The starting design is a nanobody that meets its target, a phage tail protein from Enterobacteriaceae, mainly through CDR3.

Target: MENYYYSPKENIFYPTSIRRLYEQANSWPSECTPVSDAIFEEFSDIPKGKQRIVGKDGMPALIDIPIKE

Starting nanobody: QVQLVESGGGSVQAGGSLRLSCAASGTTSGIFLMGWFRQAPGKEREGVAALDTNSGSTYYADSVKGRFTVSLDNAKNTVYLQMNSLKPEDTALYYCAALVLVPRRPSARDIIVYWGQGTQVTVSA

This is the structural model for those sequences.
Amino acid sequence: MENYYYSPKENIFYPTSIRRLYEQANSWPSECTPVSDAIFEEFSDIPKGKQRIVGKDGMPALIDIPIKE
Amino acid sequence: QVQLVESGGGSVQAGGSLRLSCAASGTTSGIFLMGWFRQAPGKEREGVAALDTNSGSTYYADSVKGRFTVSLDNAKNTVYLQMNSLKPEDTALYYCAALVLVPRRPSARDIIVYWGQGTQVTVSA
């Protein structure tokens, strides 16, 4: 049992432990995928100068934040 | 960081009452929901009652509606669960939970659950 789900629509990680509560409240995301703790840790601790986006495969990805002049 | 300290568990006979308390401390500003979950042996942890800390809206599992009441004392950051008309099937380890929106810069956010240690409730037939 994975500890987190990733919602590409919202770009949010949801703890698996609240799934049943959120389902009963009709608040659990309709499109989400369980992810490993390693994926959660990699993409929740975002390096300086990076931002998290939804990748092409529906999984999280990191890209550079554009430098603004 | 949120710390949750539960109290009020114990043993009662069916039809009895107990009141659980859960005091939150630490960085509590991000909490948007506080509530109670329970886990009986061999069963999955289930949500029992929850309260939205902004709106005051409450949620109850069908199995406890009309018997349990969740409430919040904002001044003390303490959530309560009043349990009336207790049944043997209410026997479980009861956990307080706090849900926090944690920012992940620059604009992403994630939901993190903080748990208490659990307090045992035992209801004898």

Numbering is sequential along each chain, with no antibody scheme. In CDR3, Asp110 and Ile111 hydrogen-bond to the backbone of a target strand at Phe13, while Leu99 rests against a helix at Ile18 and Tyr22. Nearby, the nanobody's framework Phe37 meets the target's Leu21. Every structure, gain and loss described here is a computational estimate, not a measurement. Each mutant is compared with the parent, the best design so far.

R109K/D110Y changes two CDR3 neighbors. Arg109 only grazes the target, while Asp110 lies against its Phe13 and forms a salt bridge with its Arg52. Predicted binding is weaker, and no reliable pose emerges. Tyrosine cannot replace that charge pairing, a plausible cost.

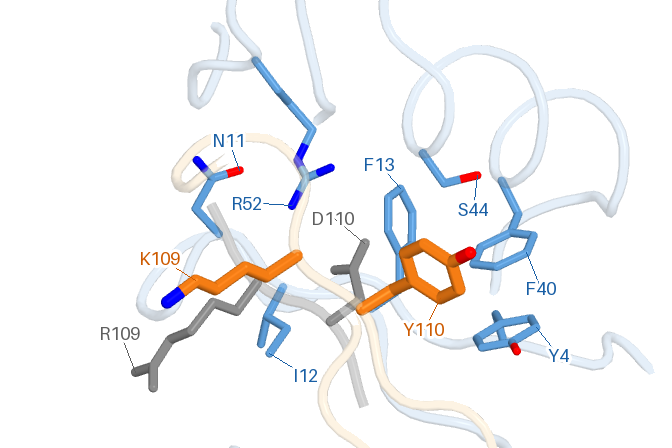
R109K/D110Y near target Phe13 and Arg52, with old side chains gray, new ones orange and target residues blue. Throughout, dashed lines are the polar contacts of just the one model drawn; only those that persist from model to model count as bonds in the text.

In Y59W/L99F/I112Y, CDR2's Tyr59 starts out brushing the target's Leu21 and Gln24, Leu99 sits on Ile18 and Tyr22, and Ile112 on Phe40. The mutant is predicted to bind far more weakly and has no trustworthy pose. All three side chains grow, so crowding may be responsible.

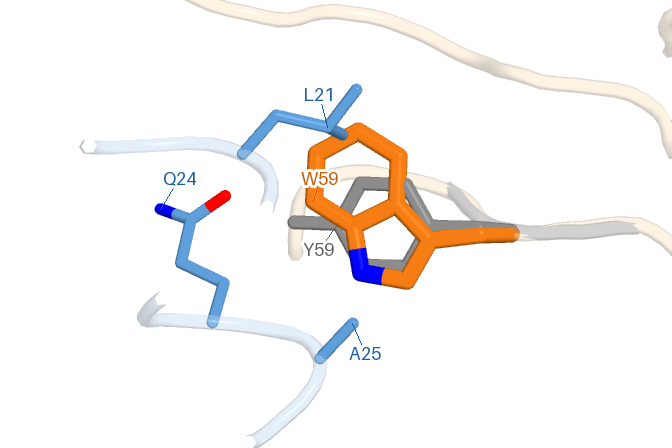
Y59W laid onto the parent's pose, beside target Leu21, Gln24 and Ala25.

Y59V/L99N/I112V puts smaller or more polar residues at the same sites. Again predicted binding is much weaker, with the placement uncertain. These side chains probably cover the target's hydrophobic surface less well.

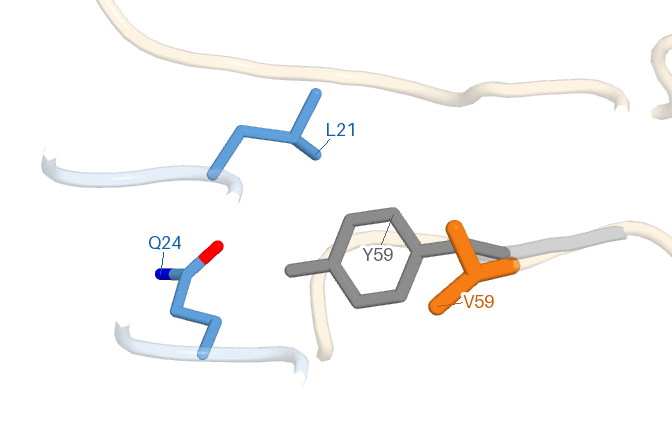
Y59V laid onto the parent's pose, beside target Leu21 and Gln24.

F32H/L33M/L99I pairs two CDR1 changes with another at Leu99. Phe32 barely reaches the target's Tyr22, and Leu33 has no steady contact. Predicted binding becomes much stronger, and this mutant is the new parent. His32 hydrogen-bonds to Tyr22 and lies against it, Met33 covers Leu21 and Tyr22, and Ile99 keeps leucine's partners. Elsewhere, the nanobody's Arg109 gains a backbone hydrogen bond to target Arg52, while its Phe37 leaves Leu21. Fuller coverage of the helix likely helps, though no single change can take the credit.

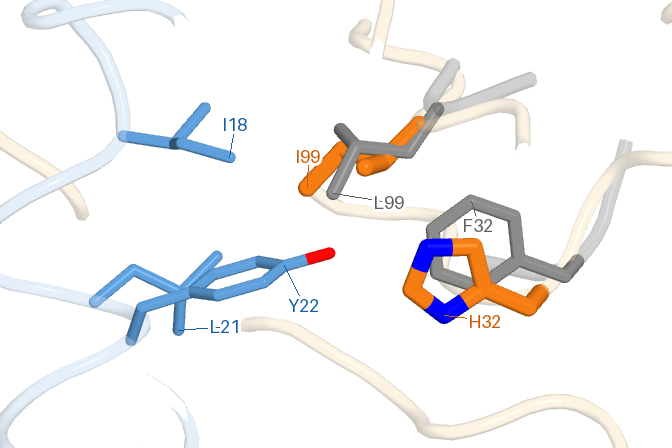
F32H and L99I with target Ile18, Leu21 and Tyr22.

Y59N/R109D/I112L alters Tyr59, now settled on the target's Leu21, Gln24 and Ala25, along with Arg109 at Arg52 and Ile112 at Phe40. The result is far weaker predicted binding and no dependable pose. Losing the aromatic ring or reshaping the Phe40 contact could each contribute.

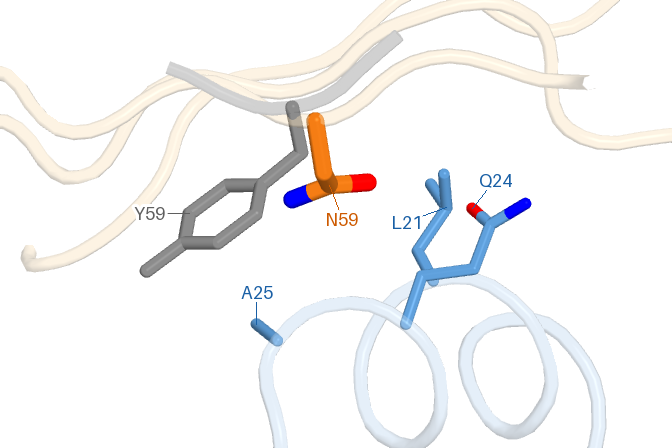
Y59N beside target Leu21, Gln24 and Ala25.

A50Y/R104L/D110Q replaces CDR2's Ala50, which touches target Leu21, Arg104, which touches Ser44, and the salt-bridging Asp110. Predicted binding weakens sharply. Tyr50 adds a hydrogen bond to the target's Gln24, Leu104 moves to Ile46, and Gln110 still holds Phe13 but offers Arg52 only a hydrogen bond. The nanobody's Ile111 also loses its backbone bond to Phe13. The new contacts apparently cannot make up for a looser hold on the strand.

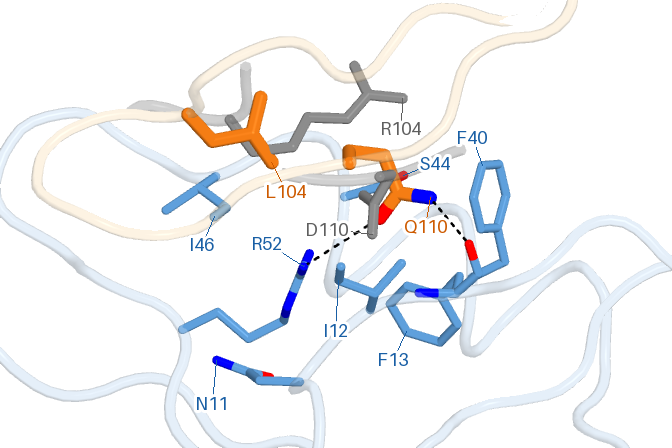
R104L and D110Q among target Phe13, Ser44, Ile46 and Arg52.

I99L/R104L restores the original leucine against target Ile18 and Tyr22 and replaces the arginine at Ser44. Binding is predicted to be far weaker, with no convincing pose. Each leucine has appeared in a well-placed design, so the known contacts do not explain this result.

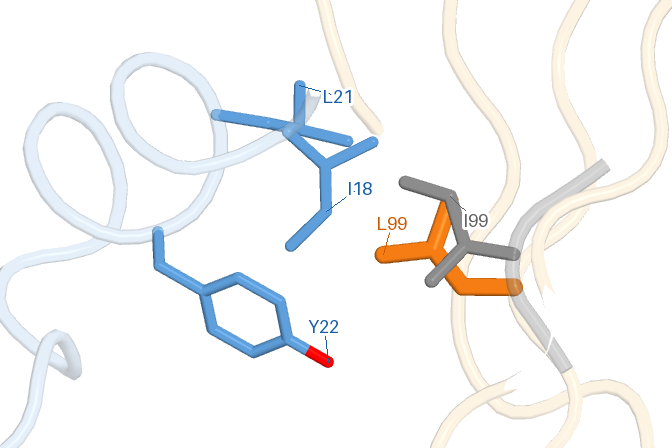
I99L against target Ile18, Leu21 and Tyr22.

S29D/I111V changes CDR1's Ser29, which has no lasting contact, and Ile111, which bonds to the target's Phe13 backbone and rests on Tyr14 and Pro15. Predicted binding is stronger, so both changes carry forward. Val111 keeps the same contacts and Asp29 makes no steady ones, leaving the gain unexplained. Valine, like isoleucine, is β-branched and suits an extended backbone.

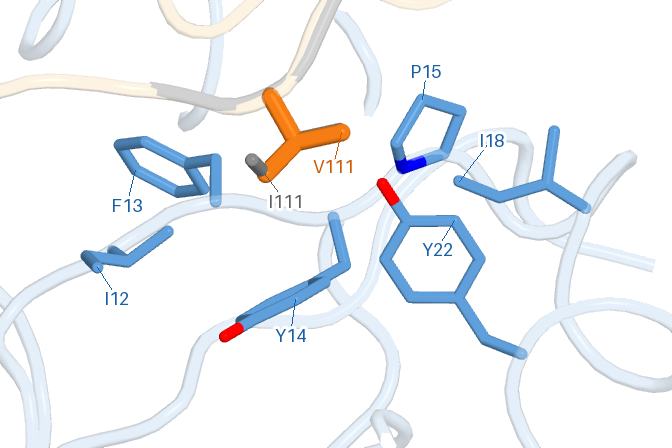
I111V beside target Phe13, Tyr14 and Pro15.

R104S/D110S/I112P involves the residues facing the target's Ser44, Arg52 and Phe40, respectively. This mutant has much weaker predicted binding and cannot be placed with confidence. Serine gives up the salt bridge, and proline may distort the backbone beside the strand pairing.

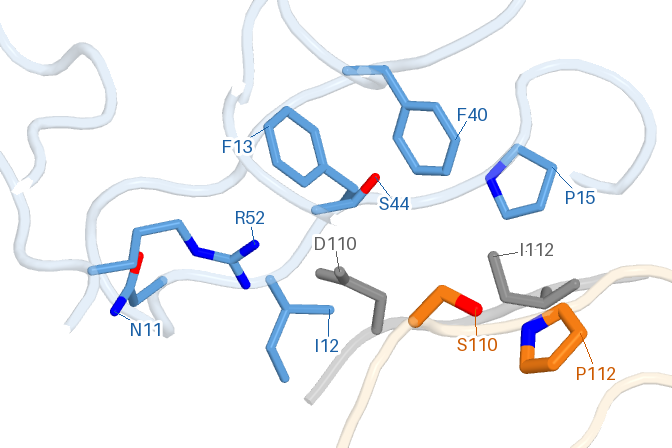
D110S and I112P laid onto the parent's pose, near target Phe13, Phe40 and Arg52.

Y59H/R109Y/D110K swaps Tyr59 on the target helix, Arg109, here only skimming the strands, and Asp110 at Arg52. Predicted binding is far weaker, and the pose is unresolved. Lysine would bring a positive charge up to the target's arginine, probably turning attraction into repulsion.

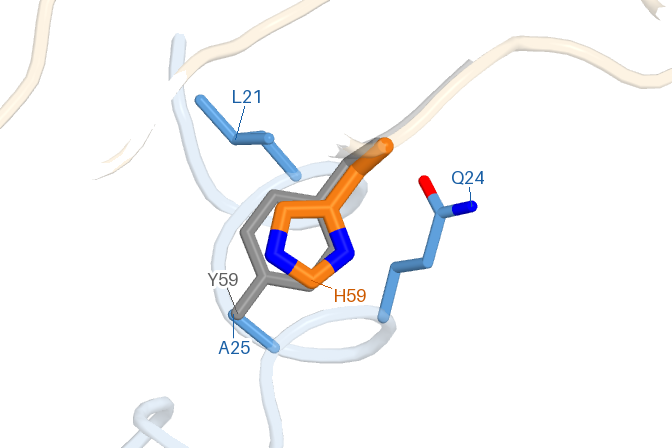
Y59H laid onto the parent's pose, beside target Leu21, Gln24 and Ala25.

With Y59L/R104N/I112S, the contacts in question are target Leu21, Gln24 and Ala25 for Tyr59, Ser44 for Arg104, and Phe40 for Ile112. Much weaker binding is predicted, without a reliable pose. Among other possible costs, small, polar serine is a poor partner for a phenyl ring.

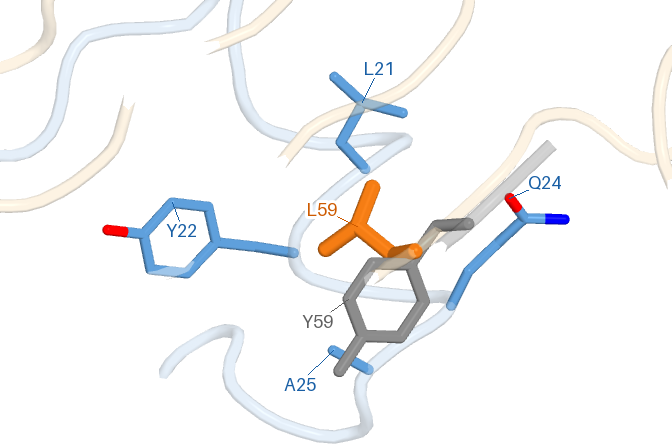
Y59L near target Leu21, Tyr22, Gln24 and Ala25.

I99L/R105H/D110Y revisits Ile99 on the helix and Asp110 at the salt bridge, and changes Arg105, which lightly touches target Ile46 and Lys50. Predicted binding ends up far weaker, and no clear pose forms. The missing aspartate is again a suspect, though not the only one.

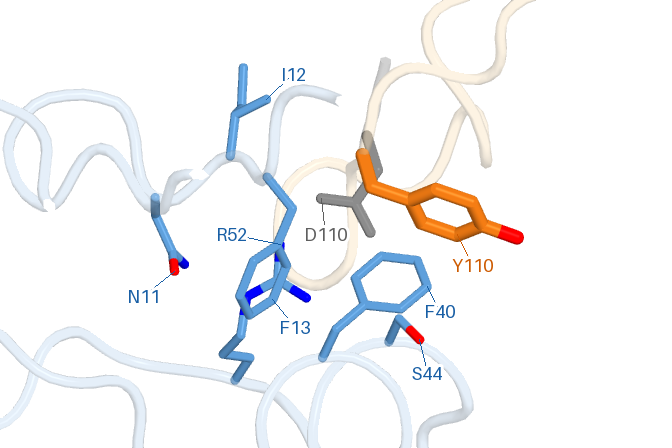
D110Y near target Phe13, Phe40 and Arg52.

I99Q/A108L/D110T changes those same helix and salt-bridge positions, plus Ala108, which just reaches the target's Asn11 and Arg52. The prediction is for much weaker binding, with the placement in doubt. Glutamine likely suits the hydrophobic helix face poorly, and threonine has no charge to offer Arg52.

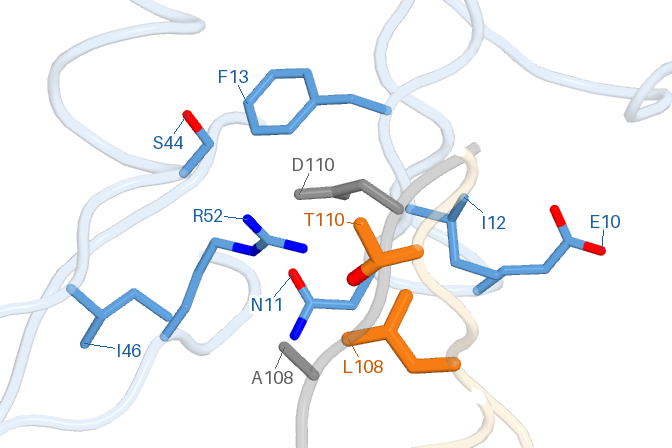
A108L and D110T laid onto the parent's pose, near target Asn11, Phe13 and Arg52.

I31V/T53V/P106G alters Ile31 and Thr53, neither in steady contact, and Pro106, which rests on the target's Gln51 and Ile65. Predicted binding strengthens, making this mutant the parent. None of the new residues holds the target steadily, but the nanobody's Arg105 now lies along Ile46 and Pro47 and hydrogen-bonds to the Ile46 backbone. Its Val113 loses a contact with Ile18. Glycine's flexibility may let CDR3 settle against the target loop, though the two valines could also matter.

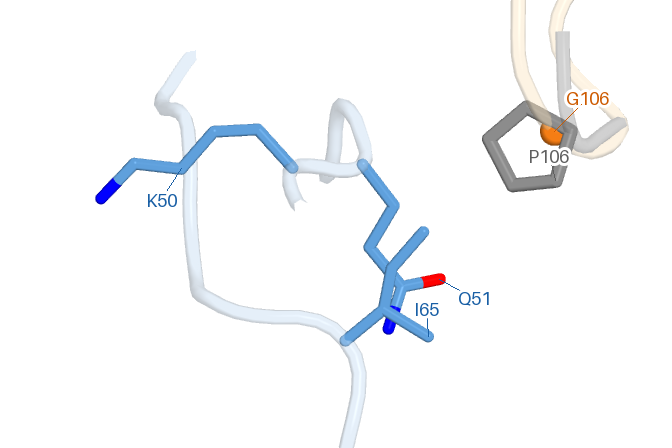
P106G beside target Lys50, Gln51 and Ile65.

Y59H/R105Y replaces Tyr59 on the helix and Arg105, which in this parent runs along target Ile46, Pro47 and Lys48 and bonds to that loop's backbone. Predicted binding is much weaker, and the pose shifts. His59 bonds to the target's Gln24 backbone but leaves Leu21, while Tyr105 moves to Gln51, Ile65 and Pro66. The nanobody's Asp110 loses its bond to Phe13, and its Arg104 leaves Ser44. Arginine's long reach and hydrogen-bond donors probably help keep CDR3 in place.

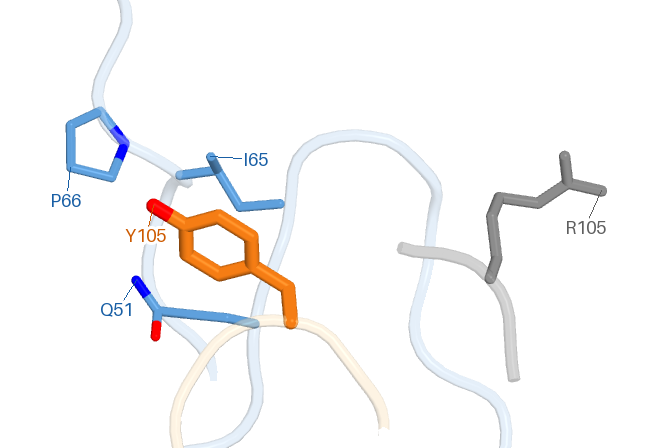
R105Y near target Gln51, Ile65 and Pro66, with the parent laid onto the new pose.

I99K/I112F changes the isoleucines that meet target Ile18 and Tyr22 on one side and Phe40 on the other. Far weaker binding is predicted, and the pose is uncertain. Lysine would put a charge on a hydrophobic patch, and phenylalanine may not fit.

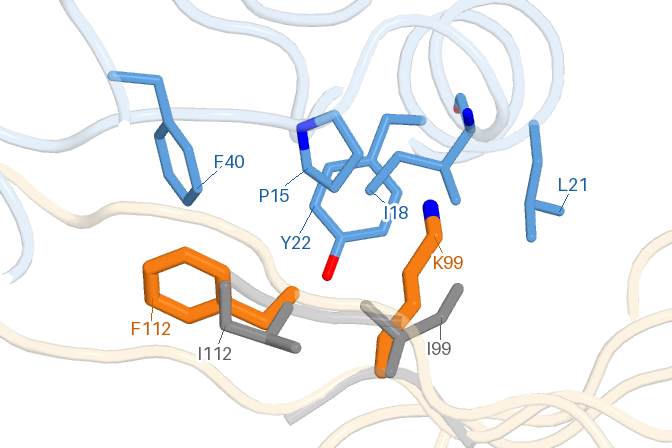
I99K and I112F laid onto the parent's pose, near target Ile18, Tyr22 and Phe40.

The best design combines F32H/L33M/L99I, S29D/I111V and I31V/T53V/P106G. Its predicted binding is much stronger than the starting design's, and its interface is modelled with confidence.

Final nanobody: QVQLVESGGGSVQAGGSLRLSCAASGTTDGVHMMGWFRQAPGKEREGVAALDVNSGSTYYADSVKGRFTVSLDNAKNTVYLQMNSLKPEDTALYYCAAIVLVPRRGSARDVIVYWGQGTQVTVSA

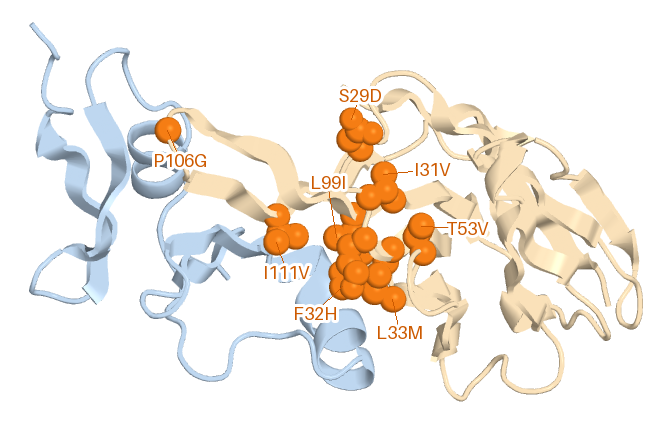
The final complex, target pale blue and nanobody pale orange, with side chains that differ from the start as orange spheres.

For this target, the predictions favor a binder that holds the strand, the helix and the neighboring loop together. At the strand, they favor aspartate at nanobody position 110, for the target's Arg52 and Phe13 backbone, then a β-branched residue at 111 and isoleucine at 112 against Phe40. The target's helix face of Ile18, Leu21 and Tyr22 suits mostly hydrophobic cover from Ile99, Met33 and Tyr59, with His32 supplying a hydrogen bond. Arginines at 104 and 105, followed by a flexible Gly106, reach the target backbone at Ser44, Ile46 and Pro47.

The predictions argue against losing the charge at 110, placing polar or aromatic side chains at 99, or replacing Tyr59, Arg104, Arg105 or Ile112. Since every mutant carries several changes, these preferences are inferred from combinations, and none is established alone.